Q: The target is a bacterial polymerase beta nucleotidyltransferase domain-containing protein.

Target sequence: MTKKINFEKKTIKKICEENDIKYLGLFGSYARNEANQKSDVDLLVSFIKSKGFFELVQIENKFSKAFNVKVDLVTKNALNVYLKPYVNKDLKTLYNVNTR

Starting nanobody, numbered sequentially along the chain: QVQLVESGGGSVQAGGSLRLSCAASGSTSSILNMGWFRQAPGKEREGVAALNIRKGSTYYADSVKGRFTVSLDNAKNTVYLQMNSLKPEDTALYYCAAKGVWYGPGRQELPRIYWGQGTQVTVSA

Backbone model:
Amino acid sequence: MTKKINFEKKTIKKICEENDIKYLGLFGSYARNEANQKSDVDLLVSFIKSKGFFELVQIENKFSKAFNVKVDLVTKNALNVYLKPYVNKDLKTLYNVNTR
Amino acid sequence: QVQLVESGGGSVQAGGSLRLSCAASGSTSSILNMGWFRQAPGKEREGVAALNIRKGSTYYADSVKGRFTVSLDNAKNTVYLQMNSLKPEDTALYYCAAKGVWYGPGRQELPRIYWGQGTQVTVSA
């Protein structure tokens, strides 16, 4: 049985603006509509300015609360050449600072 | 996968000391950061102390600077939090966290933050 989450745009925009997020994308099982009750939400993120470990944990928690599910936040600069195709094949944009 | 197991929590009088341990197992060579977070009843979880594994640099919340020391035993893949001059305000559930990099294909191997189950610290006046 697949699980679906409402990725409400106003909530996402607020969190992204408050935390200097440049890009936020959904990938993994939720992006493929294959998520179950055990699935975490996988989010790819990049920031306008660097974030430390404490800040990353805080931001991940904000998304987890907003979606009422465990969120795994993956920074774009942590992707290597082998990871990029895996992430990009499913990627769905949730927020981009450069679009309206 | 990384698994984190905390130990060393307990009850102590104000002014006392405790040492928390966090043993990491599994894919530990990928860990970039390890640290401690805490959550008191009715409050948000907050960062306490952390270190960068490769550089050895450390970070502390202002409220614990000079009283708490985070350290690493690379041979045991264990991070410690030495807590001195404890105050009632330090009462909280203390969590170990680790941030790793992705190793290969599969969602369980993506860069993510891993959490322990938490260990309670209670400081009485």
């Amino acid at each position: 049985m697949t699980k679906k989450i409402n990725f409400e745009k106003k909530t996402i925009k607020k969190i992204c603006e408050e935390n200097d997020i440049k890009y936020l994308g959904l990938f993994g099982s939720y992006a493929r509509n294959e998520a179950n009750q055990k699935s975490d939400v996988d989010l790819l993120v990049s920031f306008i300015k660097s974030k430390g470990f404490f800040e990353l944990v805080q931001i991940e928690n904000k998304f987890s609360k907003a979606f009422n599910v465990k969120v795994d936040l993956v920074t774009k600069n942590a992707l290597n050449v082998y990871l990029k195709p895996y992430v990009n094949k499913d990627l769905k944009t949730l927020y981009n600072v450069n679009t309206r | 996968q990384v698994q984190l197991v905390e130990s060393g929590g307990g009850s102590v009088q104000a002014g006392g000391s405790l040492r928390l341990s966090c043993a990491a197992s599994g894919s530990t060579s990928s860990i970039l950061n390890m640290g401690w977070f805490r959550q008191a009843p009715g409050k948000e979880r907050e960062g306490v102390a952390a270190l960068n594994i490769r550089k050895g640099s450390t970070y502390y919340a202002d409220s614990v600077k000079g009283r708490f020391t985070v350290s690493l035993d690379n041979a045991k893949n264990t991070v410690y939090l030495q807590m001195n001059s404890l105050k009632p305000e330090d009462t909280a559930l203390y969590y170990c966290a680790a941030k790793g990099v992705w190793y290969g294909p599969g969602r369980q191997e993506l860069p993510r933050i891993y959490w322990g189950q938490g260990t309670q610290v209670t400081v009485s006046a």

A: All structures and binding effects here are computed, not measured.

Q: The nanobody's Ala50, in CDR2, rests against the target's Phe54. What does Ala50Pro do?

A: It is predicted to weaken binding, and no reliable pose emerges. Proline restricts the backbone and lacks an amide hydrogen, so it may distort the strand facing Phe54. The starting design remains the incumbent.

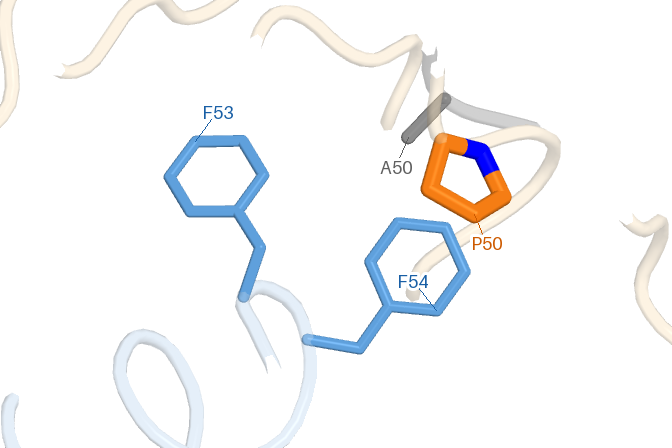
Ala50Pro beside target Phe53 and Phe54, with the old side chain gray, the new one orange and target residues blue. Here and below, any dashes link polar atoms that lie close in one sampled model; some don't hold up in repeat predictions, and the text doesn't count them.

Q: Met34 in CDR1 only grazes the target's Phe53. How does Met34Phe fare?

A: This mutant is predicted to strengthen binding and becomes the incumbent. Phe34 also just grazes Phe53, and the binder's Ile113 loses its packing on target Val57, so the contacts don't explain the gain.

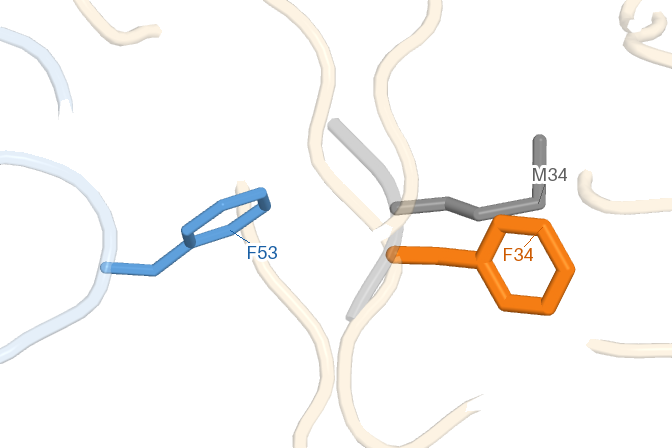
Met34Phe near target Phe53.

Q: What about Ala97Gly, where the CDR3 alanine packs against target Phe53?

A: Predicted binding weakens, so Ala97 stays. Glycine hardly reaches Phe53, although the binder's Trp102 gains contact with target Leu83. The alanine methyl probably fills a small space against the aromatic ring.

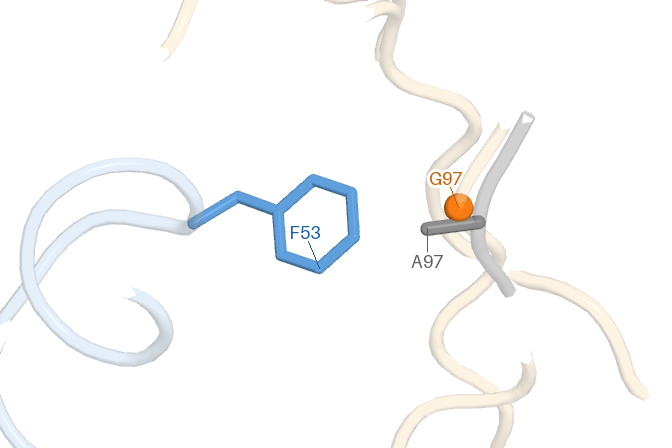
Ala97Gly next to target Phe53.

Q: Gly106 in CDR3 brushes the target's Leu83 and Tyr86. What happens with Gly106Asp?

A: Predicted binding is essentially unchanged, and the incumbent stands. Asp106 has no lasting partner on the target, while the binder's Ile113 regains Val57. The new charge probably faces solvent.

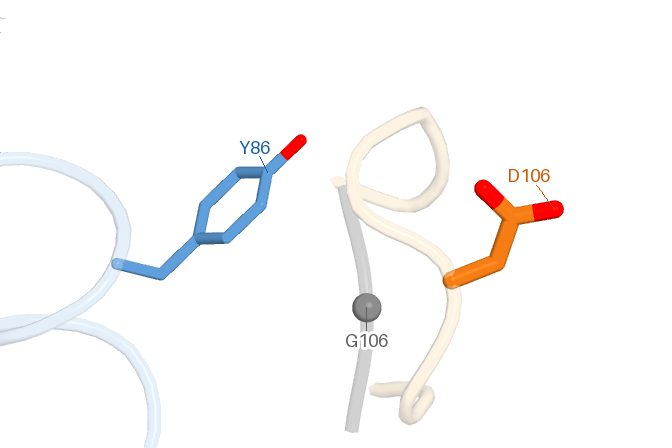
Gly106Asp with target Tyr86.

Q: Leu110, also in CDR3, leans on target Phe27. And Leu110Tyr?

A: The mutation is predicted to weaken binding and is dropped. Tyrosine keeps Phe27 and adds target Val74 and Leu83, and the binder's Gln108 and Ile113 gain packing too. However, its Arg112 loses a salt bridge to target Asp40. The ring may fit only by disturbing the loop.

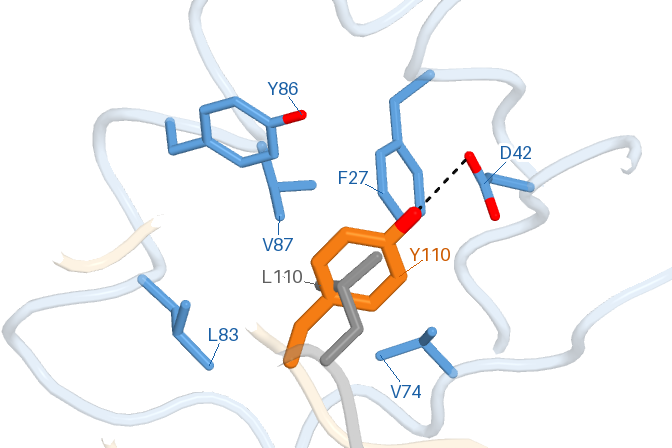
Leu110Tyr among target Phe27, Val74, Leu83 and their neighbors.

Q: Suppose Leu110Tyr comes with Ala50Gly and Pro105Asp. Leu110 and Ala50 pack on target Phe27 and Phe54 respectively, while Pro105 in CDR3 skims target Tyr82.

A: Weaker binding is predicted, and none is kept. Gly50 scarcely meets Phe54, Asp105 has no stable contact, and Tyr110 lies against target Phe27 and Val87. The tyrosine is unfavorable by itself, so the cost of the other two is unclear.

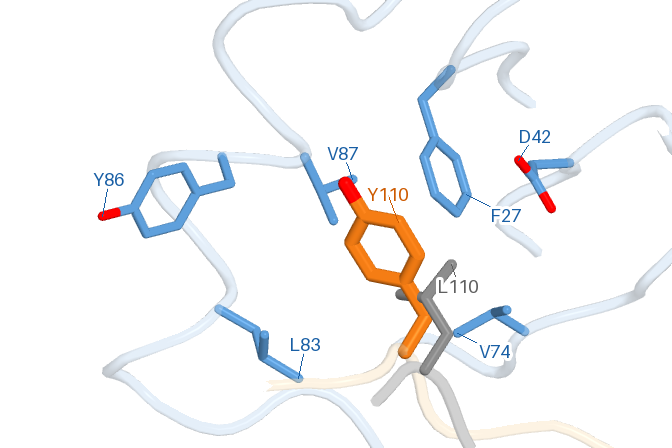
Leu110Tyr in the combined mutant, with target residues including Phe27 and Val87.

Q: Back at Ala97, against target Phe53, what does Ala97Tyr give?

A: It is predicted to weaken binding greatly and is discarded. The complex has no dependable pose, probably because a space suited to a methyl group cannot hold a phenol ring.

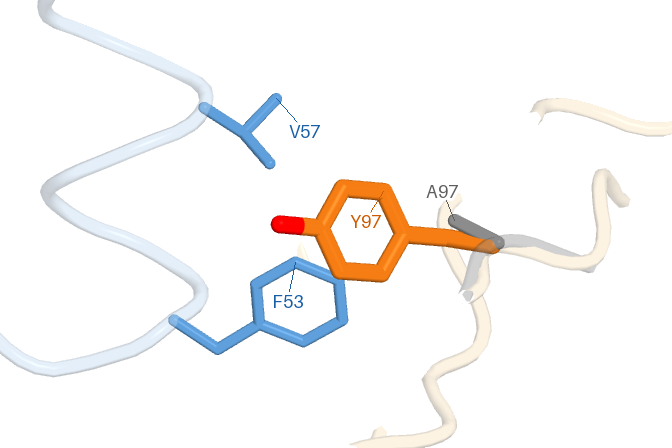
Ala97Tyr laid onto the earlier design's pose, beside target Phe53 and Val57.

Q: Arg107 in CDR3 makes no consistent contact with the target. Does Arg107Lys matter?

A: Predicted binding hardly moves, so arginine stays. Lysine keeps the charge and likewise finds no partner, as would fit an exposed position. The binder's Trp102 and Ile113 pick up target Asn80 and Val57 respectively, without evident benefit.

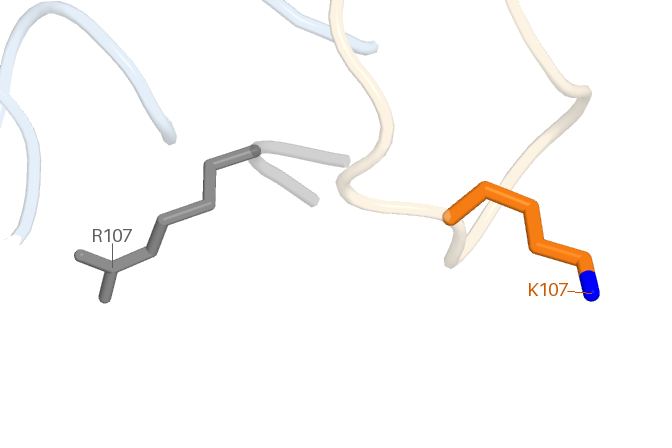
Arg107Lys with the old binder laid onto the new pose and no target residue close enough to draw.

Q: Asn33 in CDR1 and Ile113 in CDR3 both pack on target Phe53, and Pro105 lightly touches target Tyr82. What of Asn33Trp, Pro105Gly and Ile113Val together?

A: The prediction is about level with the incumbent, which stays. Trp33 covers target Gly52 as well as Phe53, while Val113 and Gly105 keep their predecessors' contacts. The binder's Trp102 gains target Asn80 and Leu83, but Arg112 loses its bridge to Asp40. Gains and losses may cancel.

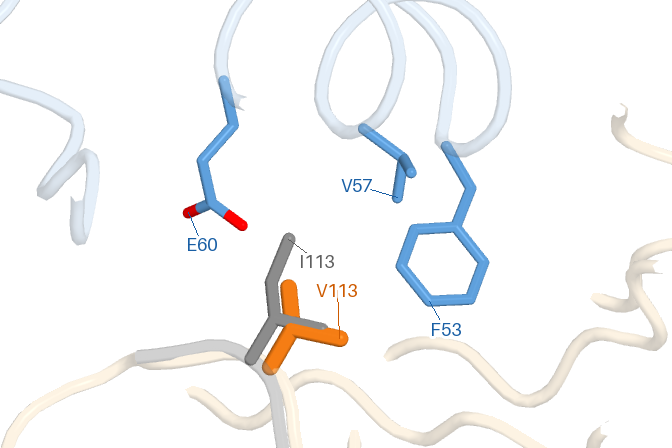
Ile113Val near target Phe53, Val57 and Glu60.

Q: How does Leu110Val do, at the residue lying against target Phe27?

A: The predictions have it weakening binding, so leucine is retained. Valine still meets Phe27, and the binder's Gln108 gains target Leu83 and Tyr86, but framework Glu44 loses its salt bridge to target Lys65. Since tyrosine also falls short, leucine's shape may best suit this pose.

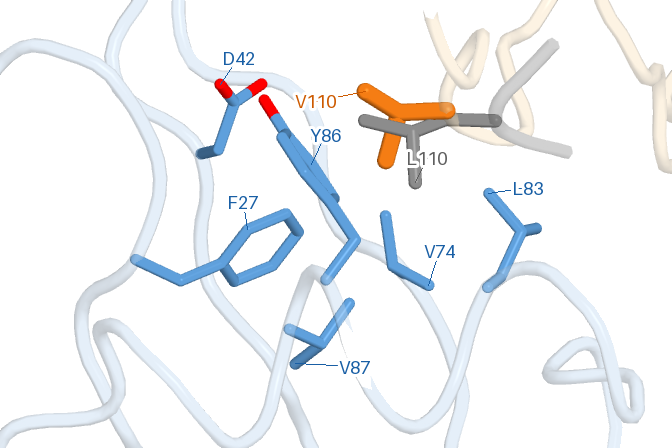
Leu110Val with target Phe27 and nearby residues, including Leu83 and Tyr86.

Q: And Ala97Ile, replacing the methyl that touches target Phe53?

A: Binding is predicted to be far weaker, with no trustworthy pose, and the mutant is set aside. Taken with glycine and tyrosine, this suggests a tight space that alanine fills and bulkier residues overfill.

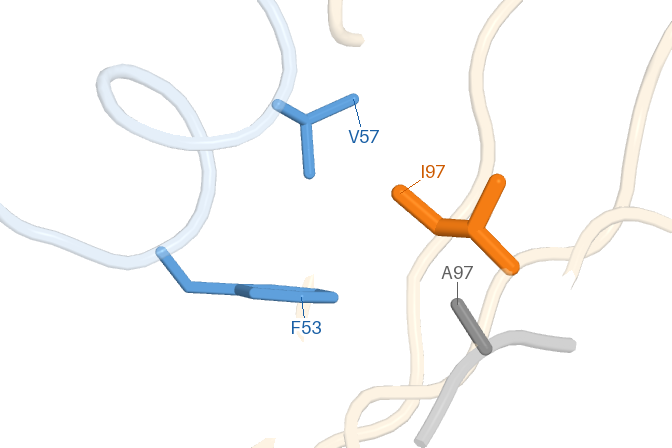
Ala97Ile beside target Phe53 and Val57.

Q: Pro111 in CDR3 sits against the target's Val74 and Ala78. What follows from Pro111Ala?

A: It is predicted to strengthen binding and joins Phe34 in the new incumbent. Ala111 forms a backbone-to-backbone hydrogen bond with target Thr75, and the pose shifts. The binder's Trp102 now packs on target Phe27 and Val74, and Pro105 on Tyr86, while Leu110 leaves Phe27 and Arg112 leaves Asp40. Removing proline frees a backbone NH, which plausibly lets the loop pair with the target's strand.

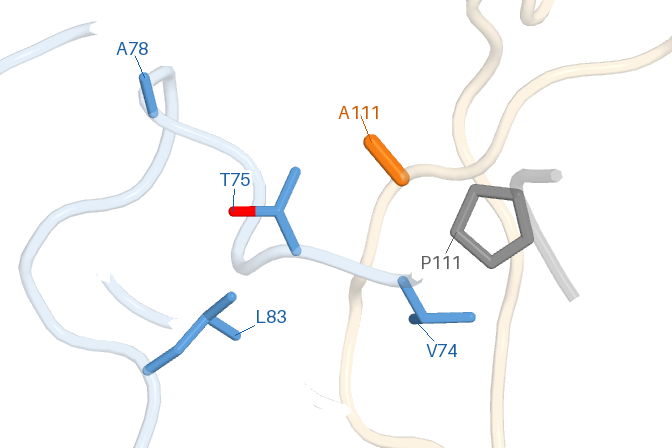
Pro111Ala with target Val74, Thr75, Ala78 and Leu83.

Q: Leu110 now contacts target Leu44, Val74, Thr75 and Lys76. What does Leu110Ala change?

A: Predicted binding stays much the same, and the incumbent holds. Alanine only grazes Val74 and Thr75, and the binder's Glu109 loses a hydrogen bond to target Asn80. In the shifted pose, the loop may depend more on backbone pairing than on this side chain.

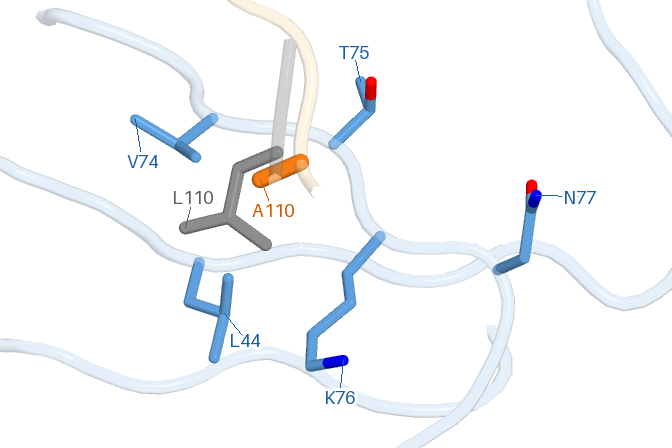
Leu110Ala beside target Leu44 and the stretch from Val74 to Asn77.

Q: In CDR3, Gln108 hydrogen-bonds to the backbone of target Lys84 and Tyr86 and packs on Tyr86. Glu109 hydrogen-bonds to target Asn77 and Asn80, and Arg112 bridges to target Asp42 and Asp72 while touching Val74. What about Gln108Glu, Glu109Ile and Arg112Lys together?

A: No real change in binding is predicted, and they are not adopted. Glu108 rests on target Val87, Ile109 packs on Tyr82 with a backbone hydrogen bond, and Lys112 keeps Asp72 and Val74. The new contacts may offset the lost polar ones.

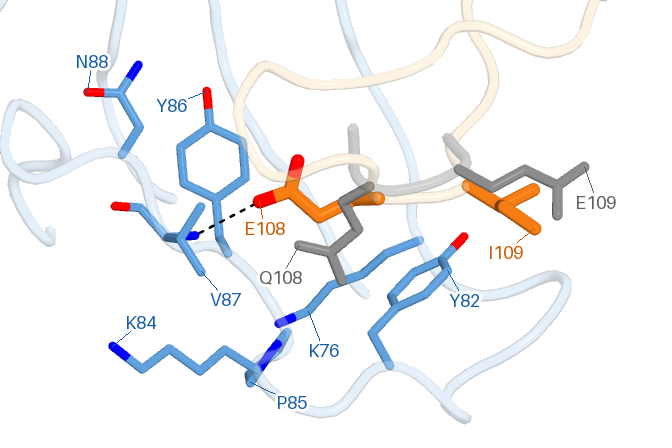
Gln108Glu and Glu109Ile among target residues including Tyr82, Lys84, Tyr86 and Val87.

Q: Phe34 and CDR2's Tyr59 just reach target Phe53 and Phe54 respectively, while CDR3's Lys99 packs on Phe53 and Leu56. How do Phe34His, Tyr59Phe and Lys99Ser fare?

A: The combination is predicted to weaken binding and is left behind. His34 stays marginal and Phe59 packs on Phe54, but Ser99 keeps only Phe53. The binder also loses contacts with target Asp42, Thr75 and Asn80. Shortening lysine's hydrocarbon stem may hurt, though no mutation is isolated here.

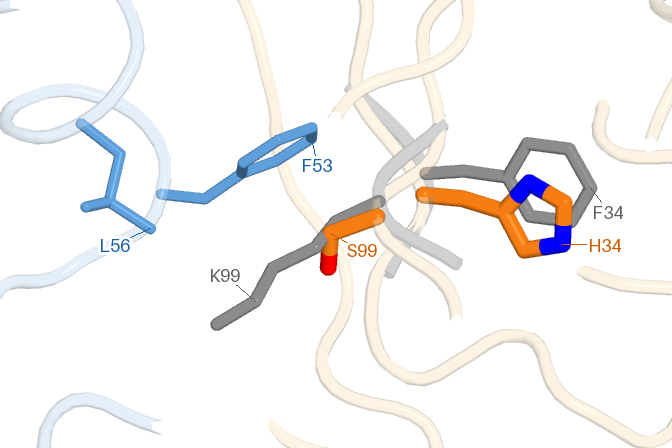
Lys99Ser and Phe34His near target Phe53 and Leu56.

Q: Ala98 in CDR3 skims target Phe53, Gln108 engages Lys84 and Tyr86, and Leu110 lies along Leu44 and Val74 to Lys76. What comes of Ala98Ile, Gln108Leu and Leu110Thr?

A: A large loss of binding is predicted, so the incumbent remains. The pose shifts: Ile98 still skims Phe53, Leu108 trades glutamine's hydrogen bonds for packing on target Leu83, and Thr110 has no lasting contact. The binder's Trp102 and Pro105 lose their grip on Phe27, Val74 and Tyr86. CDR3 seems to be displaced, but the cause can't be pinned on one mutation.

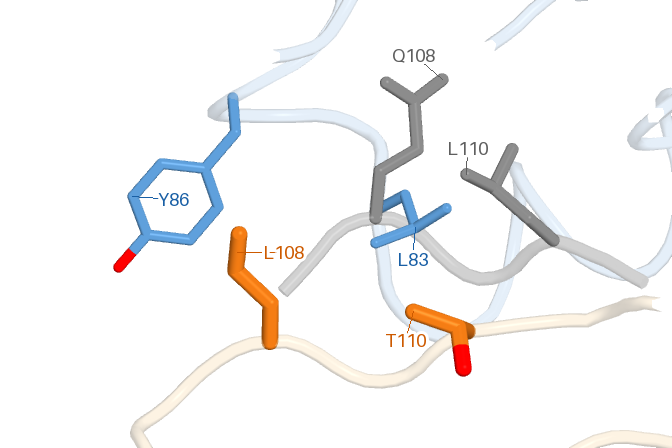
Gln108Leu and Leu110Thr, with the old binder laid onto the new pose, near target Leu83 and Tyr86.

Q: Glu109 packs on target Asn77 and hydrogen-bonds to it and Asn80. What does Glu109Asp do?

A: It leaves predicted binding about where it is, and glutamate stays. The shorter Asp109 gives up those contacts for a backbone-to-backbone hydrogen bond with Asn77, while the binder's Leu110 loses target Leu44 and Thr75. Glutamate's reach appears dispensable.

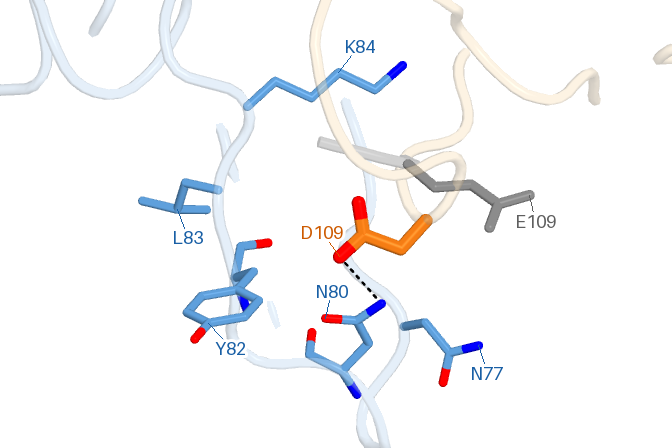
Glu109Asp with target residues including Asn77 and Asn80.

Q: What about Ala50Thr, at the residue against target Phe54?

A: The effect on predicted binding is negligible, so it is not carried forward. Threonine touches both Phe53 and Phe54. The site seems to allow a little extra bulk, provided the backbone escapes a constraint like proline's.

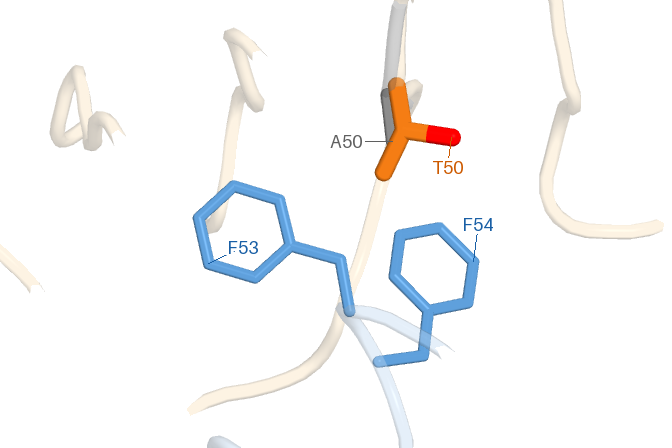
Ala50Thr beside target Phe53 and Phe54.

Q: Phe34 grazes target Phe53, CDR2's Arg54 grazes target Leu79, and CDR3's Trp102 packs on target Phe27 and Val74. What happens with Phe34Val, Arg54Ala and Trp102Phe?

A: Together they are predicted to strengthen binding, giving a new incumbent. Val34 still only grazes Phe53, Ala54 has no steady contact, and Phe102 keeps just Val74. The binder's Ala50 gains Phe53, and Glu109 pairs its backbone with target Asn77, while contacts with target Leu44, Thr75 and Asn80 are lost. Smaller side chains may let the binder settle better, but none can be credited alone.

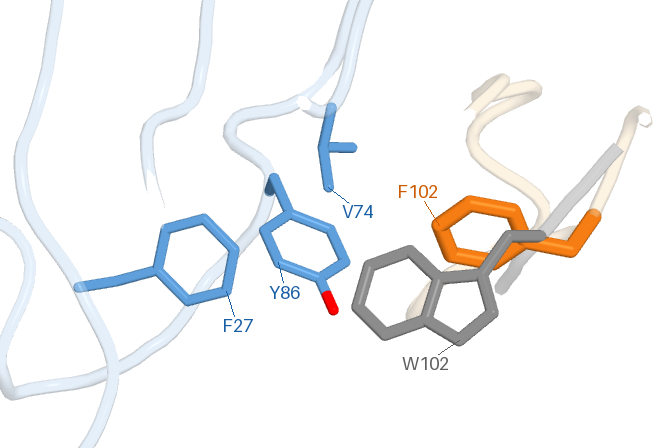
Trp102Phe with target Phe27, Val74 and Tyr86.

Q: Which design is best overall?

A: That mutant, which differs from the start by Met34Val, Arg54Ala, Trp102Phe and Pro111Ala. Its modelled interface is confident, and it is predicted to bind far more strongly than the starting nanobody.

Final sequence: QVQLVESGGGSVQAGGSLRLSCAASGSTSSILNVGWFRQAPGKEREGVAALNIAKGSTYYADSVKGRFTVSLDNAKNTVYLQMNSLKPEDTALYYCAAKGVFYGPGRQELARIYWGQGTQVTVSA

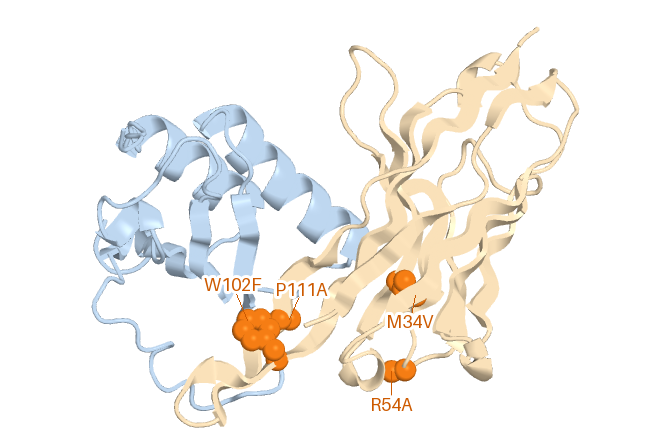
The final complex, with the target pale blue, the binder pale orange and side chains that differ from the start as orange spheres.

Q: What does this target want from a binder?

A: The predictions favor a close, largely nonpolar fit around the target's helical Phe53, Phe54, Leu56 and Val57. The binder supplies it with Phe37, Ala50, Tyr59, Ile113 and Trp115, along with Asn33 and the stem of Lys99. Position 97 does best with alanine, and position 50 accepts alanine or threonine.

They also favor a CDR3 whose backbone can pair with target Thr75 and Asn77, helped by alanine in place of proline at 111. Around that pairing, the binder's Phe102, Pro105, Gln108 and Leu110 pack on target Val74, Lys76 and Tyr86, with Gln108 also hydrogen-bonding to Tyr86's backbone. Complementary charges complete the modelled interface: binder Arg112 meets target Asp72, and binder Glu44 meets target Lys65.

The predictions disfavor proline at 50, glycine or bulky residues at 97, and, at least in the earlier pose, tyrosine or valine at 110. The substitutions at 106, 107 and 109 offer little, and added contacts alone do not reliably improve predicted binding.